# Reshaping a helical minibinder against a nuclear pore complex subunit

The surface covered by the binder was formed mainly by two target helices and their adjoining loops, with nonpolar side chains lying among charged ones. The target was a nuclear pore complex subunit from Cytophagales, possibly a single domain of it, and the binder had 82 residues.

Target sequence: MSPLEIAETADTPGIVLDKGLGKFQFSGRSLNDNVSAFYQPVIAWFKEYAKSPNSETDLHFKFEYLNVESSKEVLNILTVMESVKGARVSWYFNEDDEDMEEIGDEISELVNIPFEFKIYS

Starting binder: DDEEERKRYRALRREFFKYLNIYIRLEEEKEALEEEGDDDEDIEELEEILESLAPKLREMLKELNEFERRRREEEEEEEEEQ

The predicted pose of the binder on its target:
């Protein structure tokens, strides 16, 4: 399946999804008003990936900012990924960003995917 | 007072995520039943539950979005004053 690559903008995240390289990464800021349309192809990519996944999948969420509309879409993605054996989440947060860590904690309680929390830089 | 508003926002966000998760899983169950051409009564029951949850989710999301908008506006004002 083809990689999905979306360049980062001021209010939408950078996304790299590459099955062949085993790279699954989100970065930057997600505060776009039309969040559903932005994330629709991302969710579709993960649905296709889940049909024939790698034996190990590490999802890297390196958000600098994540509004509640975007957090909703992240939950949708992770619900899809519950069916993928060997899936796990690396949730990154800046040391002085307690809210980003809490968002990760809240989502982790709702999905059956192991999380590892990592401090930026 | 500012700290109290943040606590309410976080509590509402946590509640929103819980109801949203329920909603997503019910949608998945309904979709699976529809694909199998299965029991219309079960599909109708799921539709009723989803219909009752949707306005609650929209209300919570609206409140969360308003809080976030106010915080961004405050940050922009502070930056412009610098």
């Amino acid at each position: 399946m083809s990689p999905l690559e979306i360049a980062e903008t001021a209010d939408t995240p950078g996304i790299v999804l590459d099955k062949g390289l085993g790279k699954f990464q989100f970065s930057g800021r997600s505060l776009n008003d039309n969040v559903s349309a932005f994330y629709q192809p991302v969710i579709a990519w993960f649905k296709e990936y889940a049909k024939s996944p790698n034996s190990e999948t590490d999802l890297h969420f390196k958000f600098e900012y994540l509004n509640v509309e975007s957090s909703k879409e992240v939950l949708n993605i992770l619900t899809v990924m519950e069916s993928v054996k060997g899936a796990r989440v690396s949730w990154y947060f800046n040391e002085d960003d307690e809210d980003m860590e809490e968002i990760g904690d809240e989502i982790s309680e709702l999905v059956n995917i192991p999380f590892e929390f990592k401090i930026y830089s | 007072d500012d700290e109290e508003e943040r606590k309410r926002y976080r509590a509402l966000r946590r509640e929103f995520f819980k109801y949203l998760n329920i909603y997503i899983r019910l949608e998945e169950e309904k979709e699976a039943l529809e694909e199998e051409g299965d029991d219309d009564e079960d599909i109708e029951e799921l539709e009723e539950i989803l219909e009752s949850l949707a306005p609650k989710l929209r209300e919570m999301l609206k409140e969360l979005n308003e809080f976030e908008r106010r915080r961004r506006e405050e940050e922009e004002e502070e930056e412009e004053e610098q």

Nothing was measured in a laboratory: all structures and effects on binding were computed. Each mutant carried substitutions in the binder and was compared with the reference, the best design up to that point.

## Glutamate 68 to histidine

With glutamate 68 to histidine, predicted affinity fell sharply. In the binder's second helix, Glu68 had rested against target Asn67 and Val68 and hydrogen-bonded to the valine's backbone. Histidine only grazed target Tyr65 and Val68. A carboxylate is well suited to accepting a backbone hydrogen bond, and losing this anchor probably explained the fall. The starting design remained the reference.

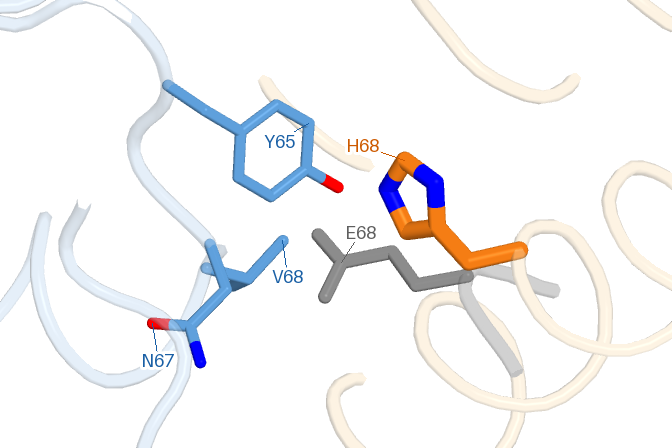
Glutamate 68 to histidine near target Tyr65, Asn67 and Val68, with the old side chain gray, the new one orange and target residues blue, as in all close-ups. In every panel, a dashed line is a polar contact in that particular model; the description keeps to bonds found in a majority of the models.

## Arginine 10 to aspartate, phenylalanine 17 to glutamine, leucine 64 to phenylalanine

Following these substitutions, the complex showed severely impaired predicted binding, and they were discarded. In the first helix, Arg10 had formed a salt bridge with target Glu102, and Phe17 had lain against target Ser71 and Glu106. Binder Leu64 had touched target Val68. The mutant could not be placed reliably, so charge repulsion and loss of the buried ring were only possible explanations.

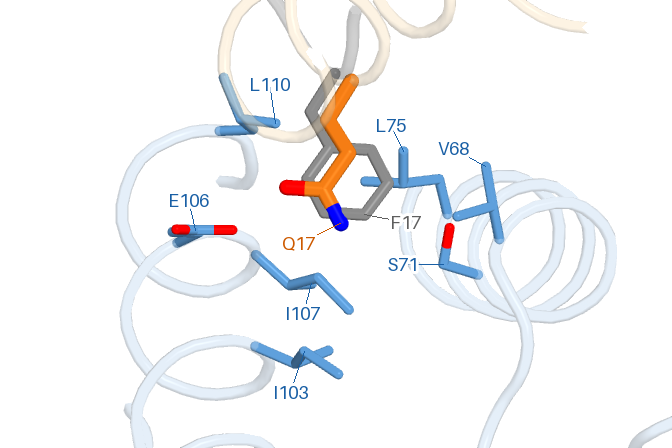
Phenylalanine 17 to glutamine, with target Ser71, Leu75 and Glu106.

## Isoleucine 24 to phenylalanine

Isoleucine 24 to phenylalanine gave a better predicted binder, which became the reference. Both side chains reached from the first helix to target Leu75, Asn76 and Thr79, while binder Asn65 now also leaned on target Glu69. The broader ring may have covered its patch more fully, although the unchanged partners left the gain largely unexplained.

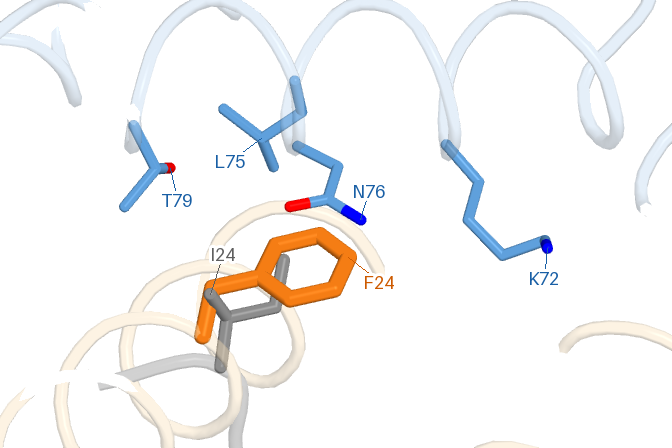
Isoleucine 24 to phenylalanine, with target Leu75, Asn76 and Thr79.

## Phenylalanine 24 to alanine, arginine 25 to serine, glutamate 28 to valine

For predicted binding, this combination was harmful, and it was dropped. Ala24 reached only target Thr79. Ser25 lost the arginine's salt bridge to target Glu82 and its hydrogen bond to the target Leu110 backbone. Position 28 stayed marginal. Shortening either Phe24 or Arg25 could have accounted for the decline.

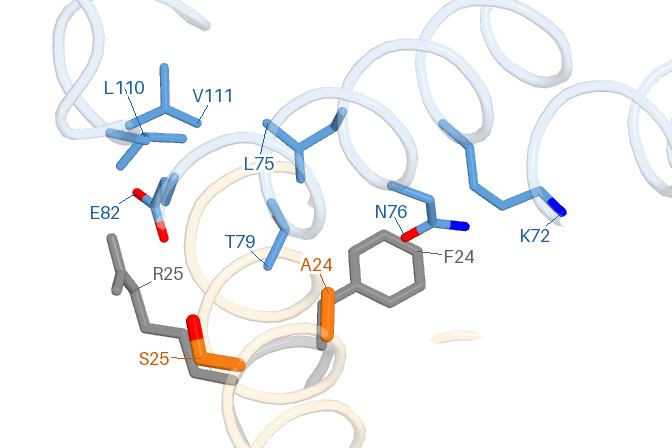
Phenylalanine 24 to alanine and arginine 25 to serine, with target Thr79, Glu82 and Leu110.

## Leucine 20 to tryptophan, asparagine 21 to isoleucine, leucine 61 to tyrosine

When the binder was changed at these positions, essentially no net effect on binding was predicted. Trp20 kept target Lys72 but exchanged Leu75 for a hydrogen bond to Asn76. Ile21 added target Leu75 to its Leu110 contact, and Tyr61 hydrogen-bonded to target Glu69. However, binder Arg13 and Arg14 lost salt bridges, and Phe24 slipped off target Leu75. Gains and losses may have cancelled, and the reference stood.

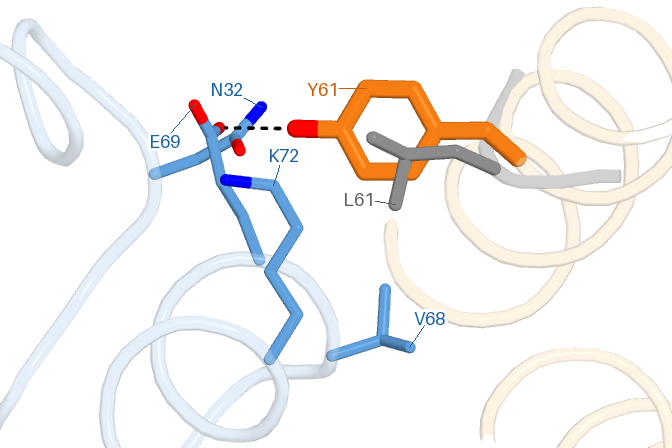
Leucine 61 to tyrosine, with target Val68, Glu69 and Lys72.

## Phenylalanine 17 to methionine, leucine 61 to alanine, glutamate 68 to arginine

Binding-wise, this mutant was predicted to be greatly impaired and was set aside. Met17 still nestled against target Ser71 and Ile107, trading Glu106 for Leu75. Ala61 gave up nearly all the leucine's contact with target Val68, Glu69 and Lys72. Arg68 turned to target Tyr65 and abandoned the backbone bond, echoing the histidine mutant, though any of the substitutions could have contributed.

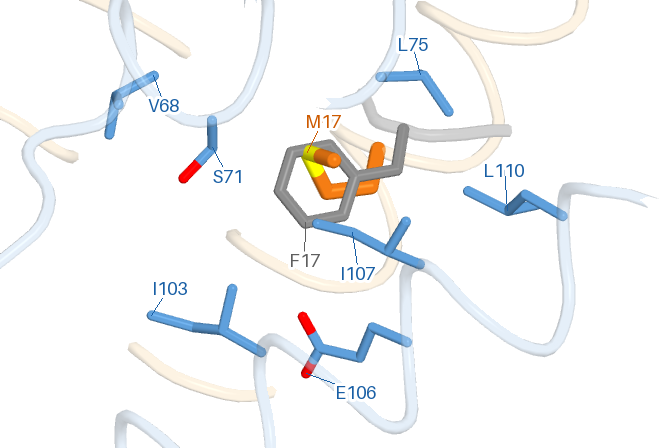
Phenylalanine 17 to methionine, with target Ser71, Leu75 and Ile107.

## Phenylalanine 24 to aspartate

With phenylalanine 24 to aspartate, computed affinity fell, so phenylalanine stayed. Aspartate merely brushed target Asn76, leaving Leu75 and Thr79, and binder Leu20 also lost target Leu75. A short, charged side chain was apparently a poor cover for this uncharged patch.

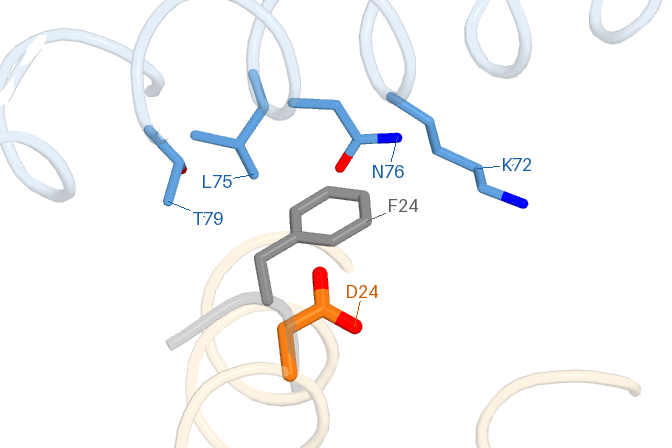
Phenylalanine 24 to aspartate, with target Leu75, Asn76 and Thr79.

## Phenylalanine 16 to leucine, phenylalanine 17 to proline, arginine 72 to lysine

Following these substitutions, predicted binding was drastically impaired, and none was kept. Phe16 had covered target Val68 and Lys72, Phe17 had reached between the target helices, and Arg72 had scarcely met target Tyr65. No trustworthy arrangement of the complex emerged. Proline, which disrupts helical hydrogen bonding, was a plausible but unproven cause.

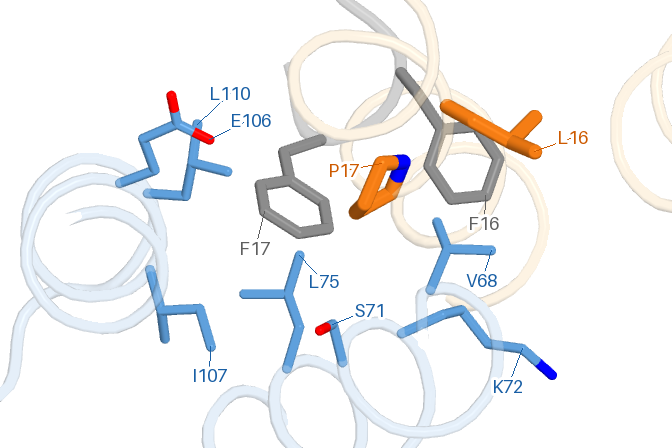
Phenylalanine 17 to proline and phenylalanine 16 to leucine, with target Val68, Ser71 and Lys72.

## Phenylalanine 24 to leucine

Phenylalanine 24 to leucine gave no appreciable change in predicted binding, and the reference stood. Leucine retained target Leu75, Asn76 and Thr79, while binder Asn21 gained a hydrogen bond to the target Leu110 backbone. Aromaticity thus seemed unnecessary. Since isoleucine had fared less well than phenylalanine, shape may have mattered alongside nonpolar bulk.

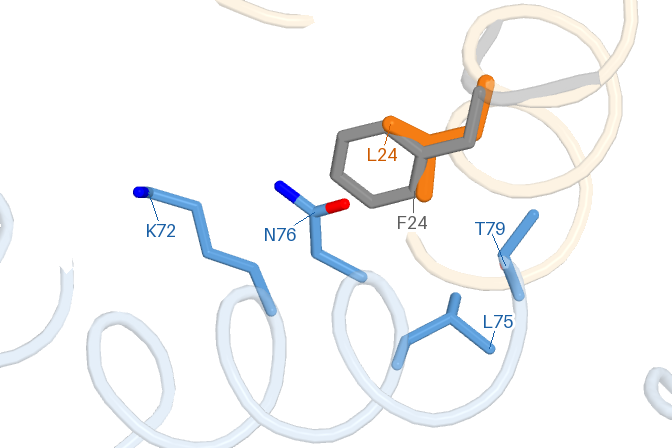
Phenylalanine 24 to leucine, with target Leu75, Asn76 and Thr79.

## Glutamate 31 to aspartate, leucine 64 to phenylalanine, glutamate 68 to histidine

For modelled binding, this set was very harmful and was rejected. Asp31 preserved a salt bridge to target Lys47, and Phe64 stayed on target Val68. His68 made no stable contact, and binder Asn65 lost its hydrogen bond to target Glu69. Histidine alone had already caused a large predicted loss, making it the likeliest cause.

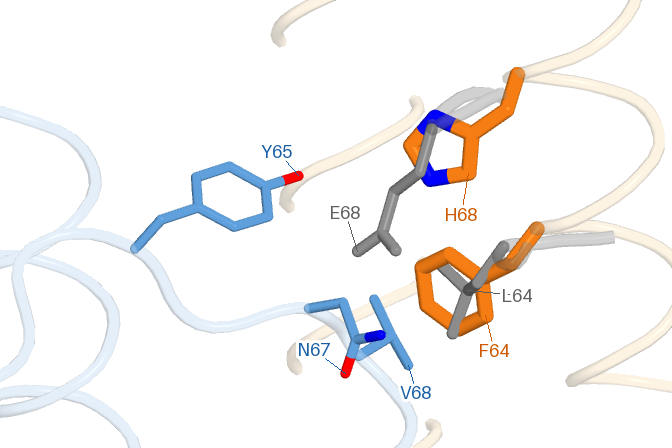
Glutamate 68 to histidine and leucine 64 to phenylalanine, with target Tyr65, Asn67 and Val68.

## Arginine 10 to serine, arginine 25 to glutamine, glutamate 68 to lysine

What followed these changes was a large predicted impairment, and they were not retained. Ser10 hydrogen-bonded to target Glu102, which Arg10 only skimmed in this reference. Gln25 lost the arginine's bonds to target Glu82 and Leu110. Lys68 left target Asn67 and Val68 for a salt bridge with Asp99. The new polar contacts apparently could not replace those given up.

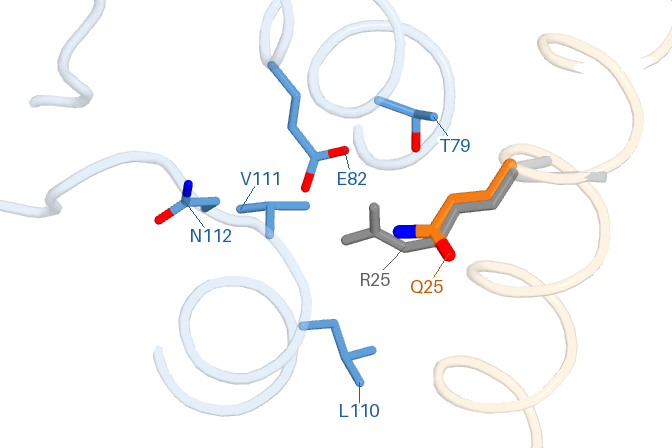
Arginine 25 to glutamine, with target Thr79, Glu82 and Leu110.

## Arginine 72 to alanine

Binding-wise, the arginine 72 to alanine mutant was predicted to be about unchanged, and it was not adopted. A faint contact with target Tyr65 disappeared, as did the salt bridge from binder Arg14 to target Glu109. Neither seemed to bear much load.

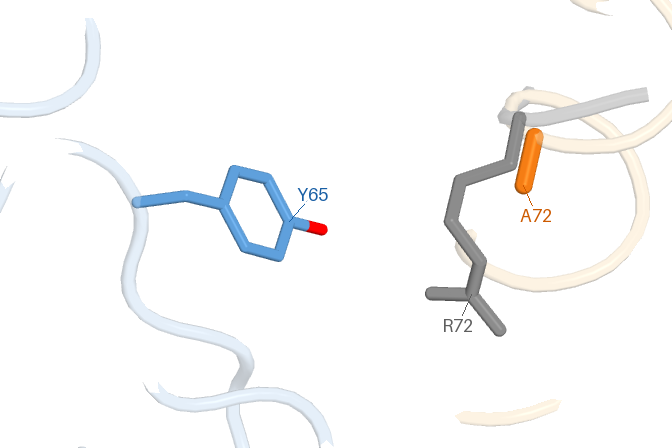
Arginine 72 to alanine, with target Tyr65.

## Phenylalanine 16 to tyrosine

With phenylalanine 16 to tyrosine, predicted affinity stayed roughly where it was, as did the reference. Tyrosine kept target Val68 but released Lys72, which binder Phe24 picked up. Binder Leu61 and Asn65 also lost contacts. The site appeared to tolerate the hydroxyl without profiting from it.

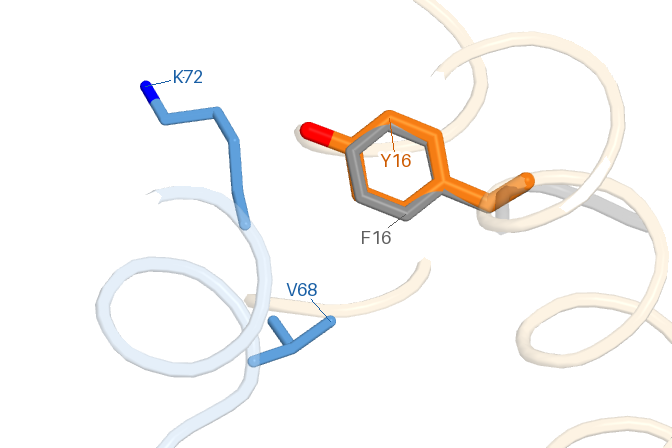
Phenylalanine 16 to tyrosine, with target Val68 and Lys72.

## Phenylalanine 24 to leucine, glutamate 28 to arginine, leucine 61 to glutamine

Following these substitutions, the complex showed impaired predicted binding, and they were dropped. Leu24 kept the ring's partners and had been neutral alone, which pointed toward the other changes. Arg28, like the glutamate, hardly reached target Thr79 and Val80, but it brought positive charge near target Lys47. Polar Gln61 held target Glu69 while losing Val68 and Lys72. Either could have been responsible.

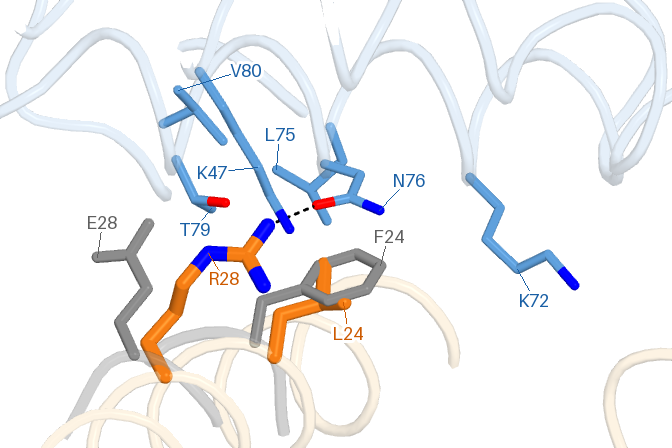
Phenylalanine 24 to leucine and glutamate 28 to arginine, with target Lys47, Leu75 and Thr79.

## Leucine 20 to aspartate, asparagine 21 to lysine, arginine 25 to asparagine

Together, these substitutions gave a better predicted binder, which became the reference. Asp20 left target Leu75 but remained against Lys72, whose charge it complemented. Lys21, replacing an asparagine that had rested on target Leu110, lay along Thr79 and took over Arg25's salt bridge to Glu82 and hydrogen bond to the Leu110 backbone. Asn25 barely reached the target, while binder Phe17 spread onto target Lys72 and Leu75. Moving the positive charge one helical turn may have improved the fit, but no substitution was tested alone.

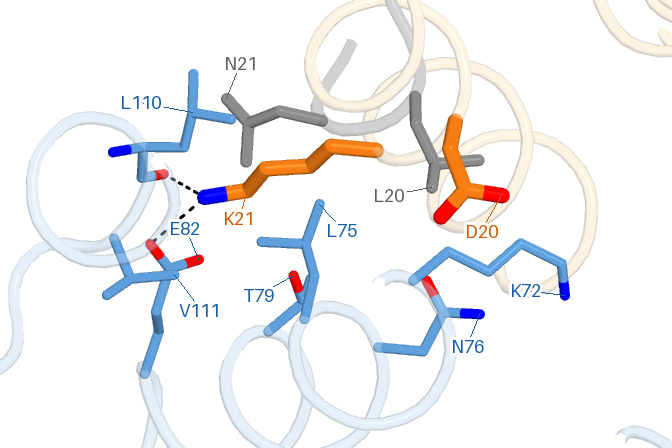
Asparagine 21 to lysine and leucine 20 to aspartate, with target Lys72, Glu82 and Leu110.

## Arginine 13 to lysine, phenylalanine 17 to histidine, asparagine 65 to tyrosine

For predicted binding, this combination was harmful, and it was discarded. Arg13 had bridged target Asp99, Glu102 and Glu106; of these, lysine kept only Glu106. His17 hydrogen-bonded to target Ser71 and Glu106 but lost Leu110, and Tyr65 lost the asparagine's slight touch on target Val68. A reduced charge network or a more polar ring could each explain the result.

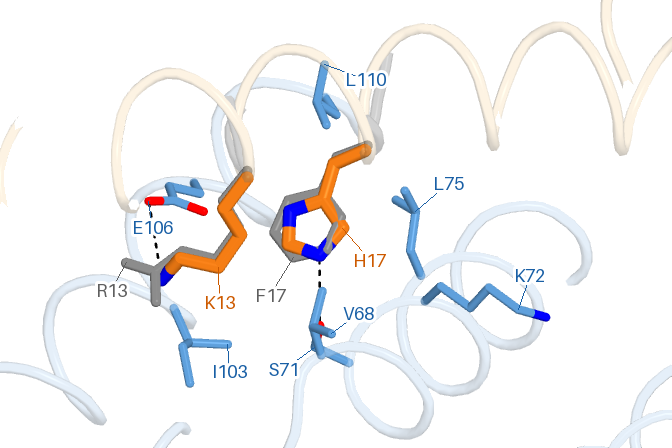
Phenylalanine 17 to histidine and arginine 13 to lysine, with target Ser71, Glu106 and Leu110.

## Arginine 10 to lysine

The binder was changed by arginine 10 to lysine, with no net effect predicted, and arginine was retained. Lysine preserved the salt bridge to target Glu102, although binder Arg13 lost its own bridge to that residue. Either positive side chain seemed adequate here.

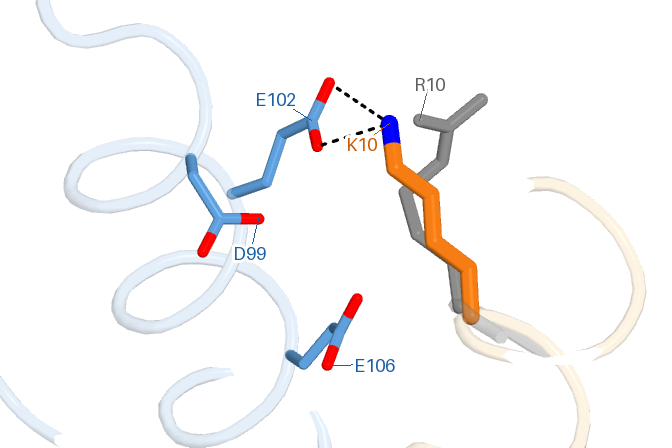
Arginine 10 to lysine, with target Asp99, Glu102 and Glu106.

## What the target favored

The best design carried Asp20, Lys21, Phe24 and Asn25. It was predicted to bind far better than the starting design, through a confidently modelled interface.

Final binder: DDEEERKRYRALRREFFKYDKIYFNLEEEKEALEEEGDDDEDIEELEEILESLAPKLREMLKELNEFERRRREEEEEEEEEQ

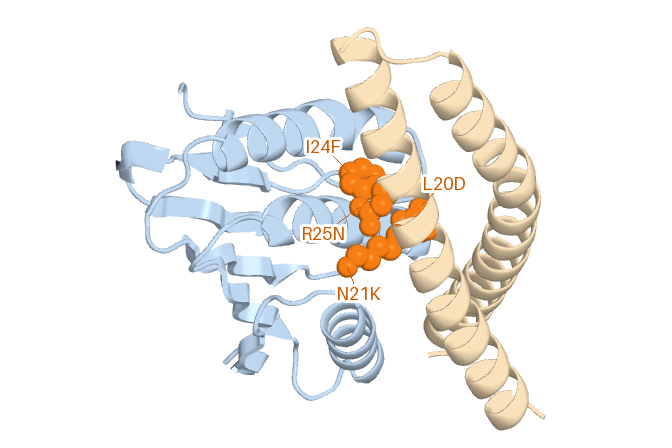
The final complex, with the target pale blue, the binder pale orange and side chains differing from the start as orange spheres.

The predictions favored glutamate at binder position 68, bonded to the target Val68 backbone, and phenylalanine or leucine at 24, over target Asn76 and Thr79. They also favored Phe17 between the target helices, although it was never changed alone. Position 16 accepted either aromatic residue tried against target Val68.

Around this core, the preferred designs matched charges: Arg13 and a positive residue at 10 faced the acidic patch around target Glu102, Lys21 reached target Glu82 and the Leu110 backbone, Asp20 lay beside target Lys72, and Glu28 and Glu31 paired with target Lys47. The predictions argued most directly against histidine at 68 and aspartate at 24. On evidence from combined substitutions, they also disfavored positive charge at 68, polar residues or proline at 17, and removing Arg25 without another side chain taking over its contacts.